Designing a small binder for an Xre/MbcA/ParS antitoxin domain

This site poses a problem of mixed chemistry. Leucine, isoleucine, valine and tryptophan side chains lie beside acidic residues, arginines and loop backbone, so a binder must cover a greasy surface while accommodating the polar groups around it. The target is an antitoxin Xre/MbcA/ParS toxin-binding domain-containing protein from Paraburkholderia, possibly just one domain of it. All structures here, and all verdicts on whether binding rises, falls or holds, are computed rather than measured.

Target: MKRSTTRLQRPTHRIRRTSCAPDLPAYEHNADDLVANRFLALGPIEQALQIRSGFDAPVLEDIASKVLHIPLRELLASLRMSRNAITRKIRLGVRLTTSESDRVARIFLIYGQAGEVLDDAELAATWLLRPNIELRGERPLNMMDTQPGFDRVRDLLLRIERGVGL

Starting binder: DEEREFKRKAKAMMKKNGRKFKKYFESQDDDAFLDFIIEDFVKLYKETGGNSELYDLYIDSYSSYASFFGLVDYDEAREIFRKRLK

Co-folded model of the target and the binder:
Amino acid sequence: MKRSTTRLQRPTHRIRRTSCAPDLPAYEHNADDLVANRFLALGPIEQALQIRSGFDAPVLEDIASKVLHIPLRELLASLRMSRNAITRKIRLGVRLTTSESDRVARIFLIYGQAGEVLDDAELAATWLLRPNIELRGERPLNMMDTQPGFDRVRDLLLRIERGVGL
Amino acid sequence: DEEREFKRKAKAMMKKNGRKFKKYFESQDDDAFLDFIIEDFVKLYKETGGNSELYDLYIDSYSSYASFFGLVDYDEAREIFRKRLK
């Protein structure tokens, strides 16, 4: 008869859990590995899939503290997100909706493009927070909650790129 | 070819001036910031020998900077820069 090769005493392996994402190799997390940079490295299809599946809710804390250096409550007001709903999602480990994730992605896209145009990520963040006459006195950040608002802000960046040949 | 050279110099200007842009932007003195951009425009125009074939490219490029930072709207910026070239 065939002999099973099931050896023997094996140590019990701990089962790894991931939320909704596939298992990834272990990553070293440091200041140079911002969530924005990981998203911007994706191609367009992978970006769309990330938005549909949703970001982990703590990404909003990272944007507020590491990118923009503003309180989370201020970021949520600019994005027209419920503070209570987002705080609950962060506590419970629930992902952002597609609509919420689309607003996050718009911030990443404008932040990345402004950083390239200005050759300065800190200046890009400051610009996002500053009222702008081309936006009728709104901050660029405040325009990320709708597609037409995002398109208007992107047009400012595209105009500069045409002028300087980026 | 002159257009590419201008665009390369304009990009180099942005990189060179980044710290000053931050200081002016943080100061919220928009008139001083606009004056700095205008003077940089005049300097670049002189460095390129005042090439009239690039006139609109100069105007459009610097107007894009002034409007991007929200100092003045794009059309008003173009008028300001045109007046400075006389």

The binder has 86 residues, so any residue numbered above 100 belongs to the target. Each design is made from, and compared with, the best so far, called the working design.

We begin with S67T/F69M in the binder's third helix, where S67 rests against E134 and F69 against L118. The variant's predicted affinity is lower than the starting binder's. Both contacts survive, and M69 adds a hydrogen bond to the R130 backbone, so the contacts do not explain the drop. Threonine's branched side chain may suit the helix poorly.

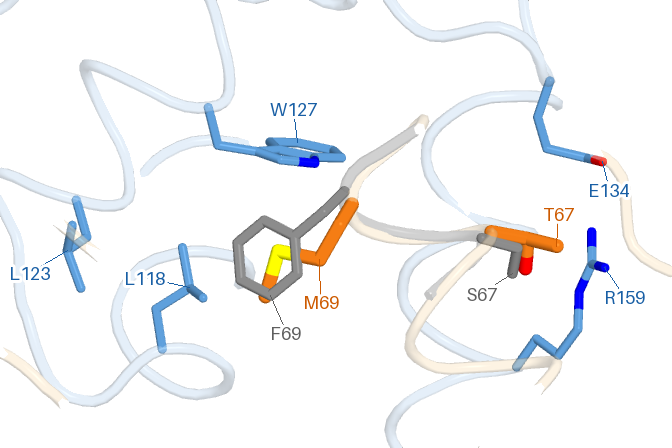
F69M and S67T near target L118 and E134, with old side chains in gray, new ones in orange and target residues in blue. Here and below, any dashes link polar atoms that lie close in one sampled model; some don't hold up in repeat predictions, and the text doesn't count them.

Next is K15R/Y74E. K15, in the first helix, lies against D119 and forms a salt bridge with it, while Y74, in the fourth, packs on R159 and hydrogen-bonds to the E134 backbone. We would expect weaker binding than the working design's. R15 keeps the salt bridge and E74 makes one with R159, but both lose their packing. An exposed ion pair, competing with water, may be a poor trade for close contact.

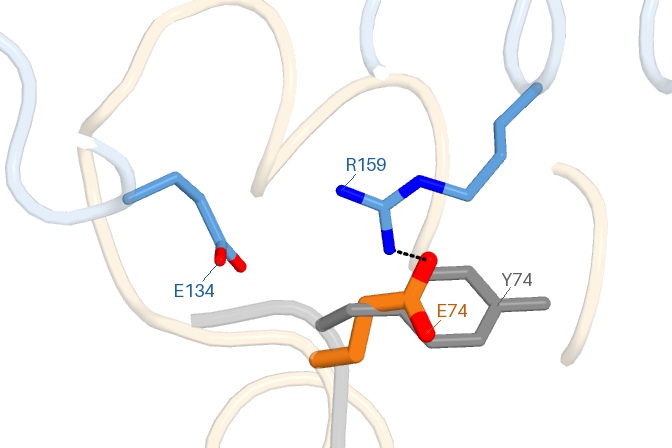
Y74E beside target E134 and R159.

K7I/F25K/S61N/Y65L edits the first and third helices. K7 touches V164 and G165, F25 covers L123, T126, W127 and R130, S61 grazes G163 and V164, and Y65 meets I160 and V164. This variant is predicted to bind worse. K25 pairs with E122 and N61 hydrogen-bonds to the G163 backbone, but I7 and L65 both lose V164, and K25 leaves T126 and W127. Reduced nonpolar coverage is a plausible cause.

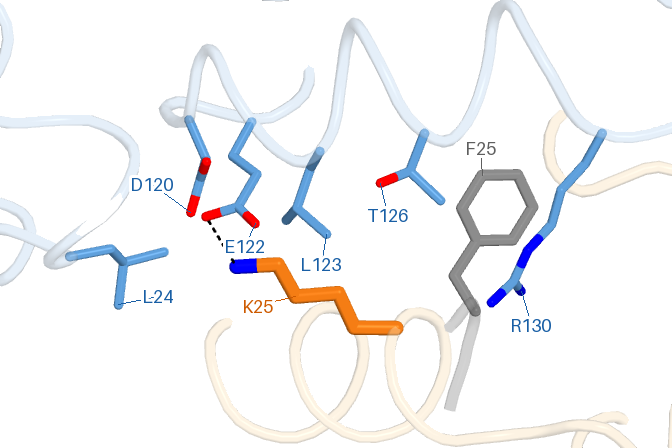
F25K near target E122, L123, T126 and R130, with the old binder laid onto the new pose.

F68M/F69R replaces neighboring rings in the third helix. Besides F69's contact with L118, F68 nestles among L118, W127, L157 and I160. With these edits, the target should find the binder a looser partner, by prediction. M68 no longer reaches L157, R69 puts a positive charge beside R130, and the binder's D30 loses its salt bridge to that arginine. Poorer pocket filling and charge repulsion could both contribute.

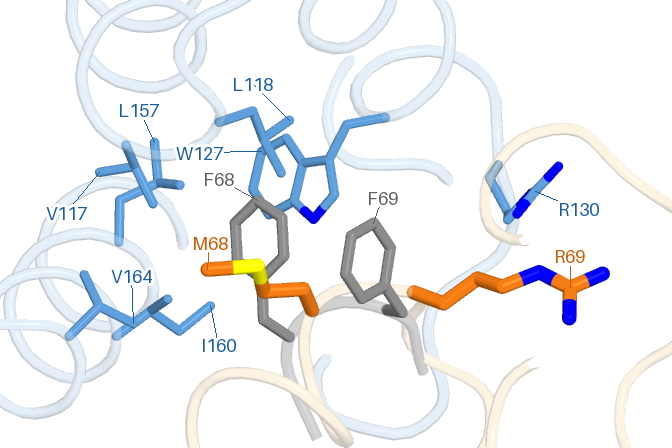
F68M and F69R among target L118, W127, R130, L157 and I160.

In K11R/S64A, the old K11 only brushes V164 and L166 from the first helix, while S64 sits against R159 and I160 from the third. Computed affinity is higher, and this becomes the working design. R11 makes no steady contact, and A64 keeps serine's partners, so no new interaction accounts for the gain. Alanine favors helices and has no hydroxyl to strip of water beside I160, which may help, though the edits are not tested apart.

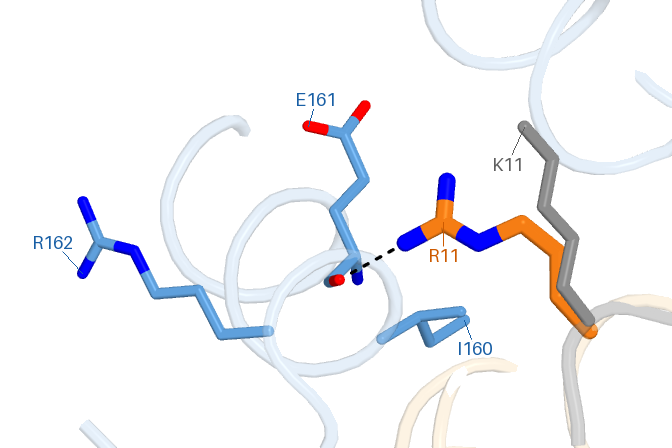
K11R with target I160, E161 and R162, the old binder laid onto the new pose.

F25S, on its own, removes the first-helix ring that spreads across L123, T126, W127 and R130. We would expect stronger binding than the working design's, and the edit is kept. S25 hardly reaches T126 and R130, but the binder's M14 now packs on I160 and V164. Perhaps the smaller residue lets the helix settle differently. A large contact patch is not necessarily a useful one.

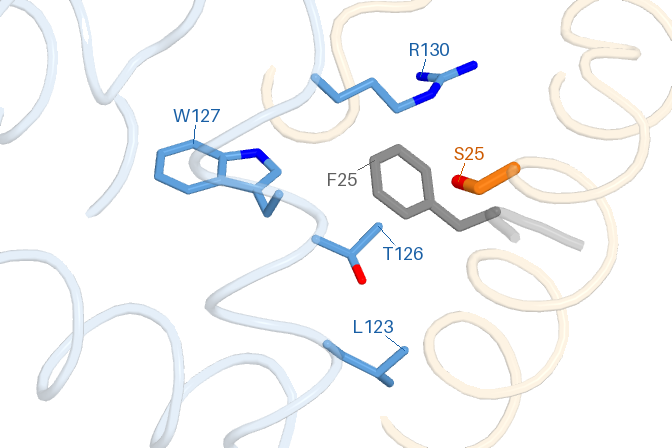
F25S facing target L123, T126, W127 and R130.

S61Q/R78K follows. S61 now hydrogen-bonds to the G163 backbone, while R78, in the fourth helix, has no lasting target contact. The prediction is that this variant binds worse. Q61 leans on G163 without the hydrogen bond, K78 stays clear of the target, and M14 loses I160 and V164. Glutamine may be too long for so close an approach to the backbone.

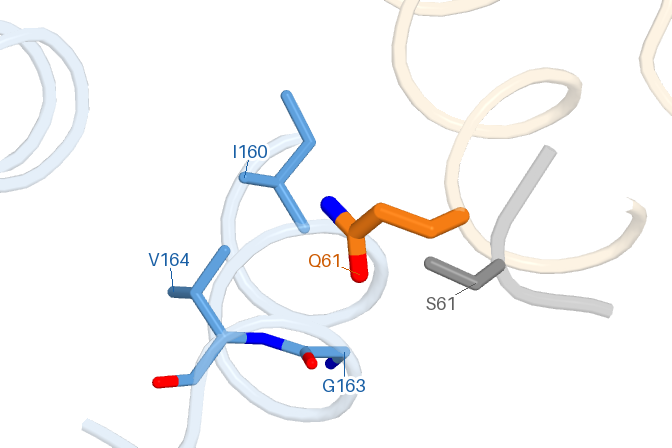
S61Q near target I160, G163 and V164.

K7Y/A10V/F81L/R82K edits both ends of the binder. K7 touches G165 and hydrogen-bonds to the R162 backbone, A10 meets V164, and F81 and R82 have no steady partners. The target is predicted to find this a tighter partner, so all four edits carry forward. Y7 lies along G163, V164 and G165, V10 keeps V164, and L81 and K82 remain out of contact. Glycines leave backbone accessible to a flat ring, making Y7 a plausible but unproven source of the gain.

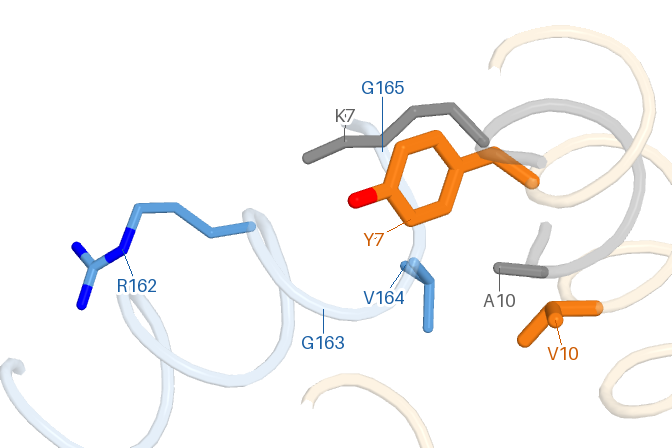
K7Y and A10V along target R162, G163, V164 and G165.

S61E/D73E changes the serine bonded to G163 and a loop aspartate that sits near the like-charged E134. Modelled affinity is lower than the working design's. E61 keeps the hydrogen bond, and E73 packs on I133. However, Y7 shifts from V164 and G165 toward R162, and V10 loses V164. That loosened grip on the target's tail may outweigh the local gain.

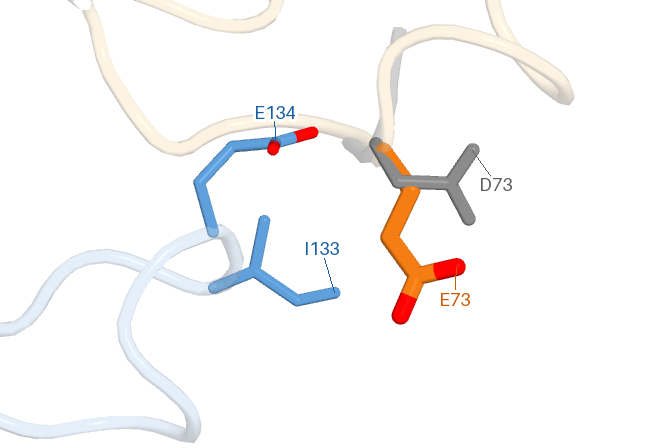
D73E beside target I133 and E134.

Y24W/F68L/G70F/L71F comes next. Y24 has no steady partner, and F68 fills its hydrophobic pocket. In the following loop, G70 makes a backbone-to-backbone hydrogen bond with I133, and L71 skims R130 and I133. We would expect far weaker binding. W24 gains R130, but L68 loses V117 and L157, F70 loses the hydrogen bond, and both new loop rings only graze I133. Leucine probably underfills the pocket, and the loop may need glycine's conformational freedom.

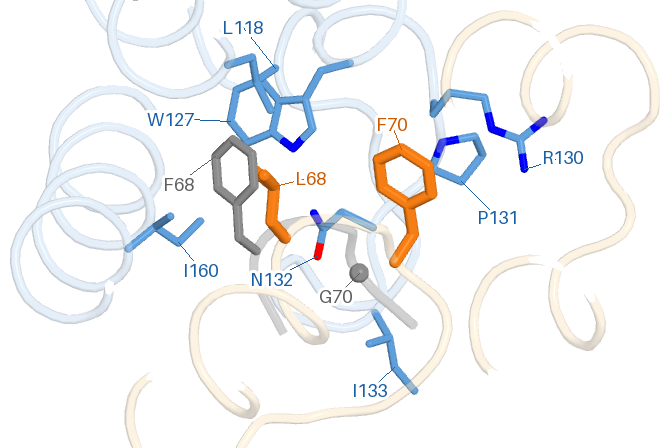
F68L and G70F near target L118, W127, I133 and I160.

F21W/F68Y/L71Q/V72T alters the pocket residue again, along with F21, which lies on T126, W127 and R130, and the lightly touching loop residues L71 and V72. This variant is predicted to bind far worse. W21 trades R130 for L123, Y68 loses V117, and Q71 and T72 remain marginal. These modest shifts hardly explain so large a fall. The more polar loop might disturb the binder's own packing.

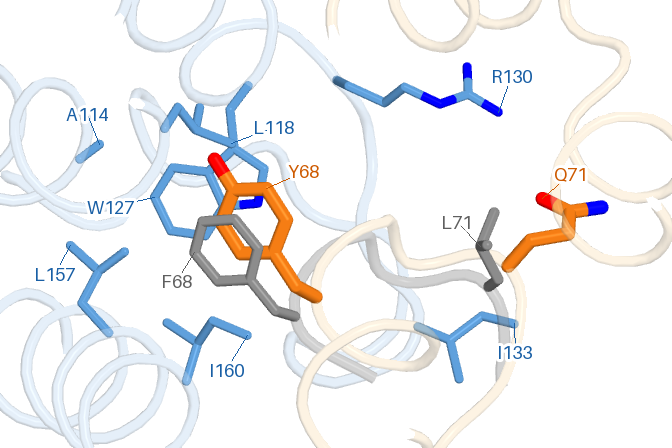
F68Y and L71Q with target L118, W127, R130, I133, L157 and I160.

F68Y alone adds just a hydroxyl to the ring lodged among V117, L118, W127, L157 and I160. The target should find this binder a looser partner, the calculation says. Y68 loses V117 but retains the other contacts, including hydrogen bonds to the W127 and N132 backbone. Burying a polar group among nonpolar side chains is the likely cost. The drop is smaller than in the previous design, suggesting that the other edits there also hurt.

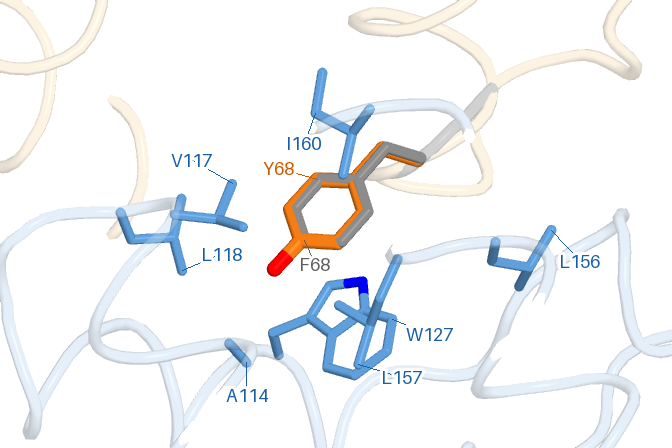
F68Y among target V117, L118, W127, L157 and I160.

In D30I/S67G/L71F/Y74V, the old D30 pairs with R130 from the second helix, S67 touches E134 and hydrogen-bonds to R159, L71 skims R130 and I133, and Y74 lies on R159. Predicted affinity is far lower. F71 gains packing on R130, but I30 makes no steady contact, G67 barely reaches the target, and V74 shifts to E134. Losing a salt bridge and these holds on R159 probably adds up, and glycine may also weaken the helix.

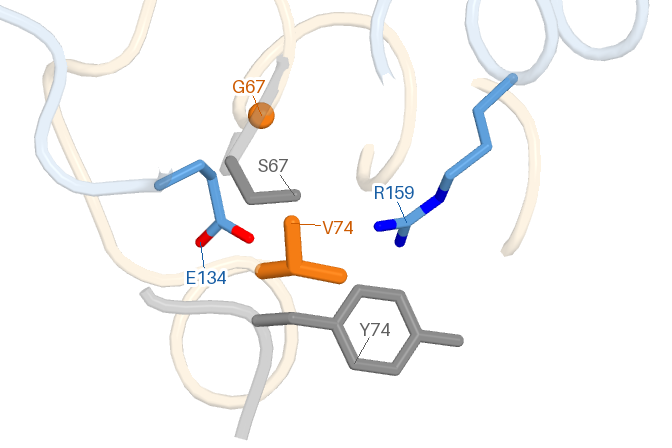
Y74V and S67G near target E134 and R159.

Y7F/S25I/D30W/L71D revisits Y7 on the G163 to G165 stretch, together with S25, D30 and L71, which meet R130 through a hydrogen bond, a salt bridge and a glancing touch, respectively. We would expect much weaker binding. F7 keeps tyrosine's contacts. I25 moves to T126, W30 packs on R130, and D71 takes over the salt bridge. Crowding around R130 is a reasonable suspect, and moving the ion pair does not seem to compensate.

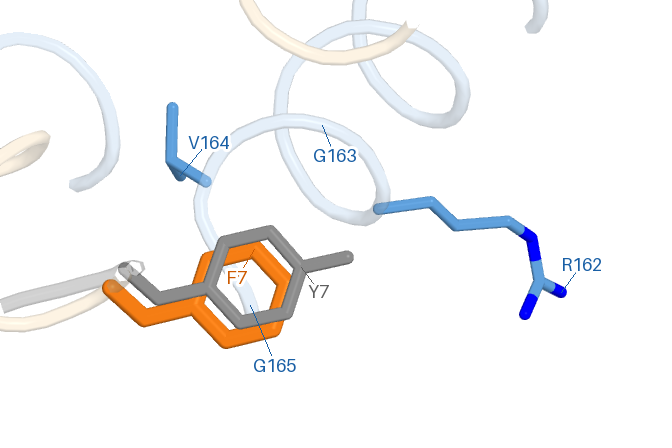
Y7F along target R162, G163, V164 and G165.

M14R/D73E changes the first-helix methionine, now resting on V117, and the aspartate near E134. This variant is predicted to bind better and becomes the working design. R14 packs on L118 and hydrogen-bonds to its backbone, combining a nonpolar stem with a polar tip. E73 again reaches I133, and the like-charge contact disappears. D73E also appeared in a losing design, so M14R may matter more, but neither is tested alone.

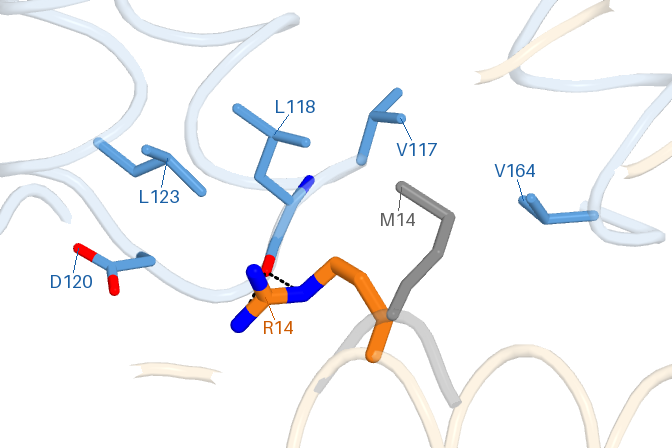
M14R near target V117, L118, D120, L123 and V164.

That design is the best overall. It carries K7Y/A10V/K11R/M14R/F25S/S64A/D73E/F81L/R82K, has a confidently modelled interface, and is predicted to bind far better than the starting binder.

Final binder: DEEREFYRKVRAMRKKNGRKFKKYSESQDDDAFLDFIIEDFVKLYKETGGNSELYDLYIDSYSAYASFFGLVEYDEAREILKKRLK

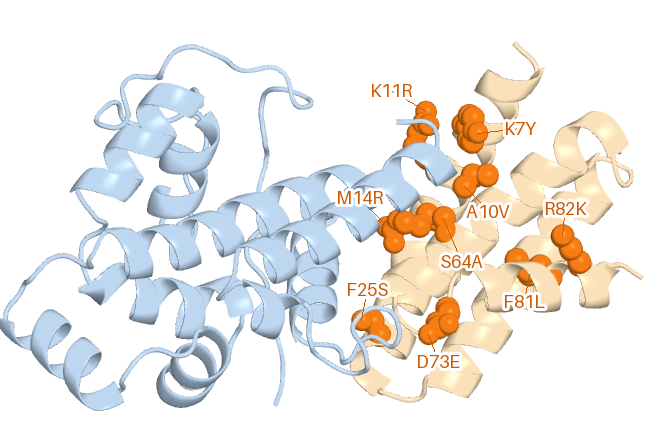
The final complex, with the target pale blue, the binder pale orange and side chains that differ from the start as orange spheres.

The predictions favor a nonpolar center, with phenylalanine at binder position 68 filling the pocket of L118, W127, L157 and I160. Even an added hydroxyl is disfavored there. F69 and Y65 extend the coverage, with a small alanine at 64. Serine is preferred to phenylalanine at 25, the only gain traced to a single edit.

Around that center, on evidence from combined edits, the predictions favor a ring at 7 along G163 to G165, and arginines at 11 and 14 that end up hydrogen-bonding to target backbone. They also favor retaining S61 against G163, G70 against I133, Y74 on R159, and the salt bridges from K15 to D119 and D30 to R130. They argue against shrinking the pocket residue, lengthening position 61, putting positive charge at 69 beside R130, and giving up close packing merely to gain an ion pair.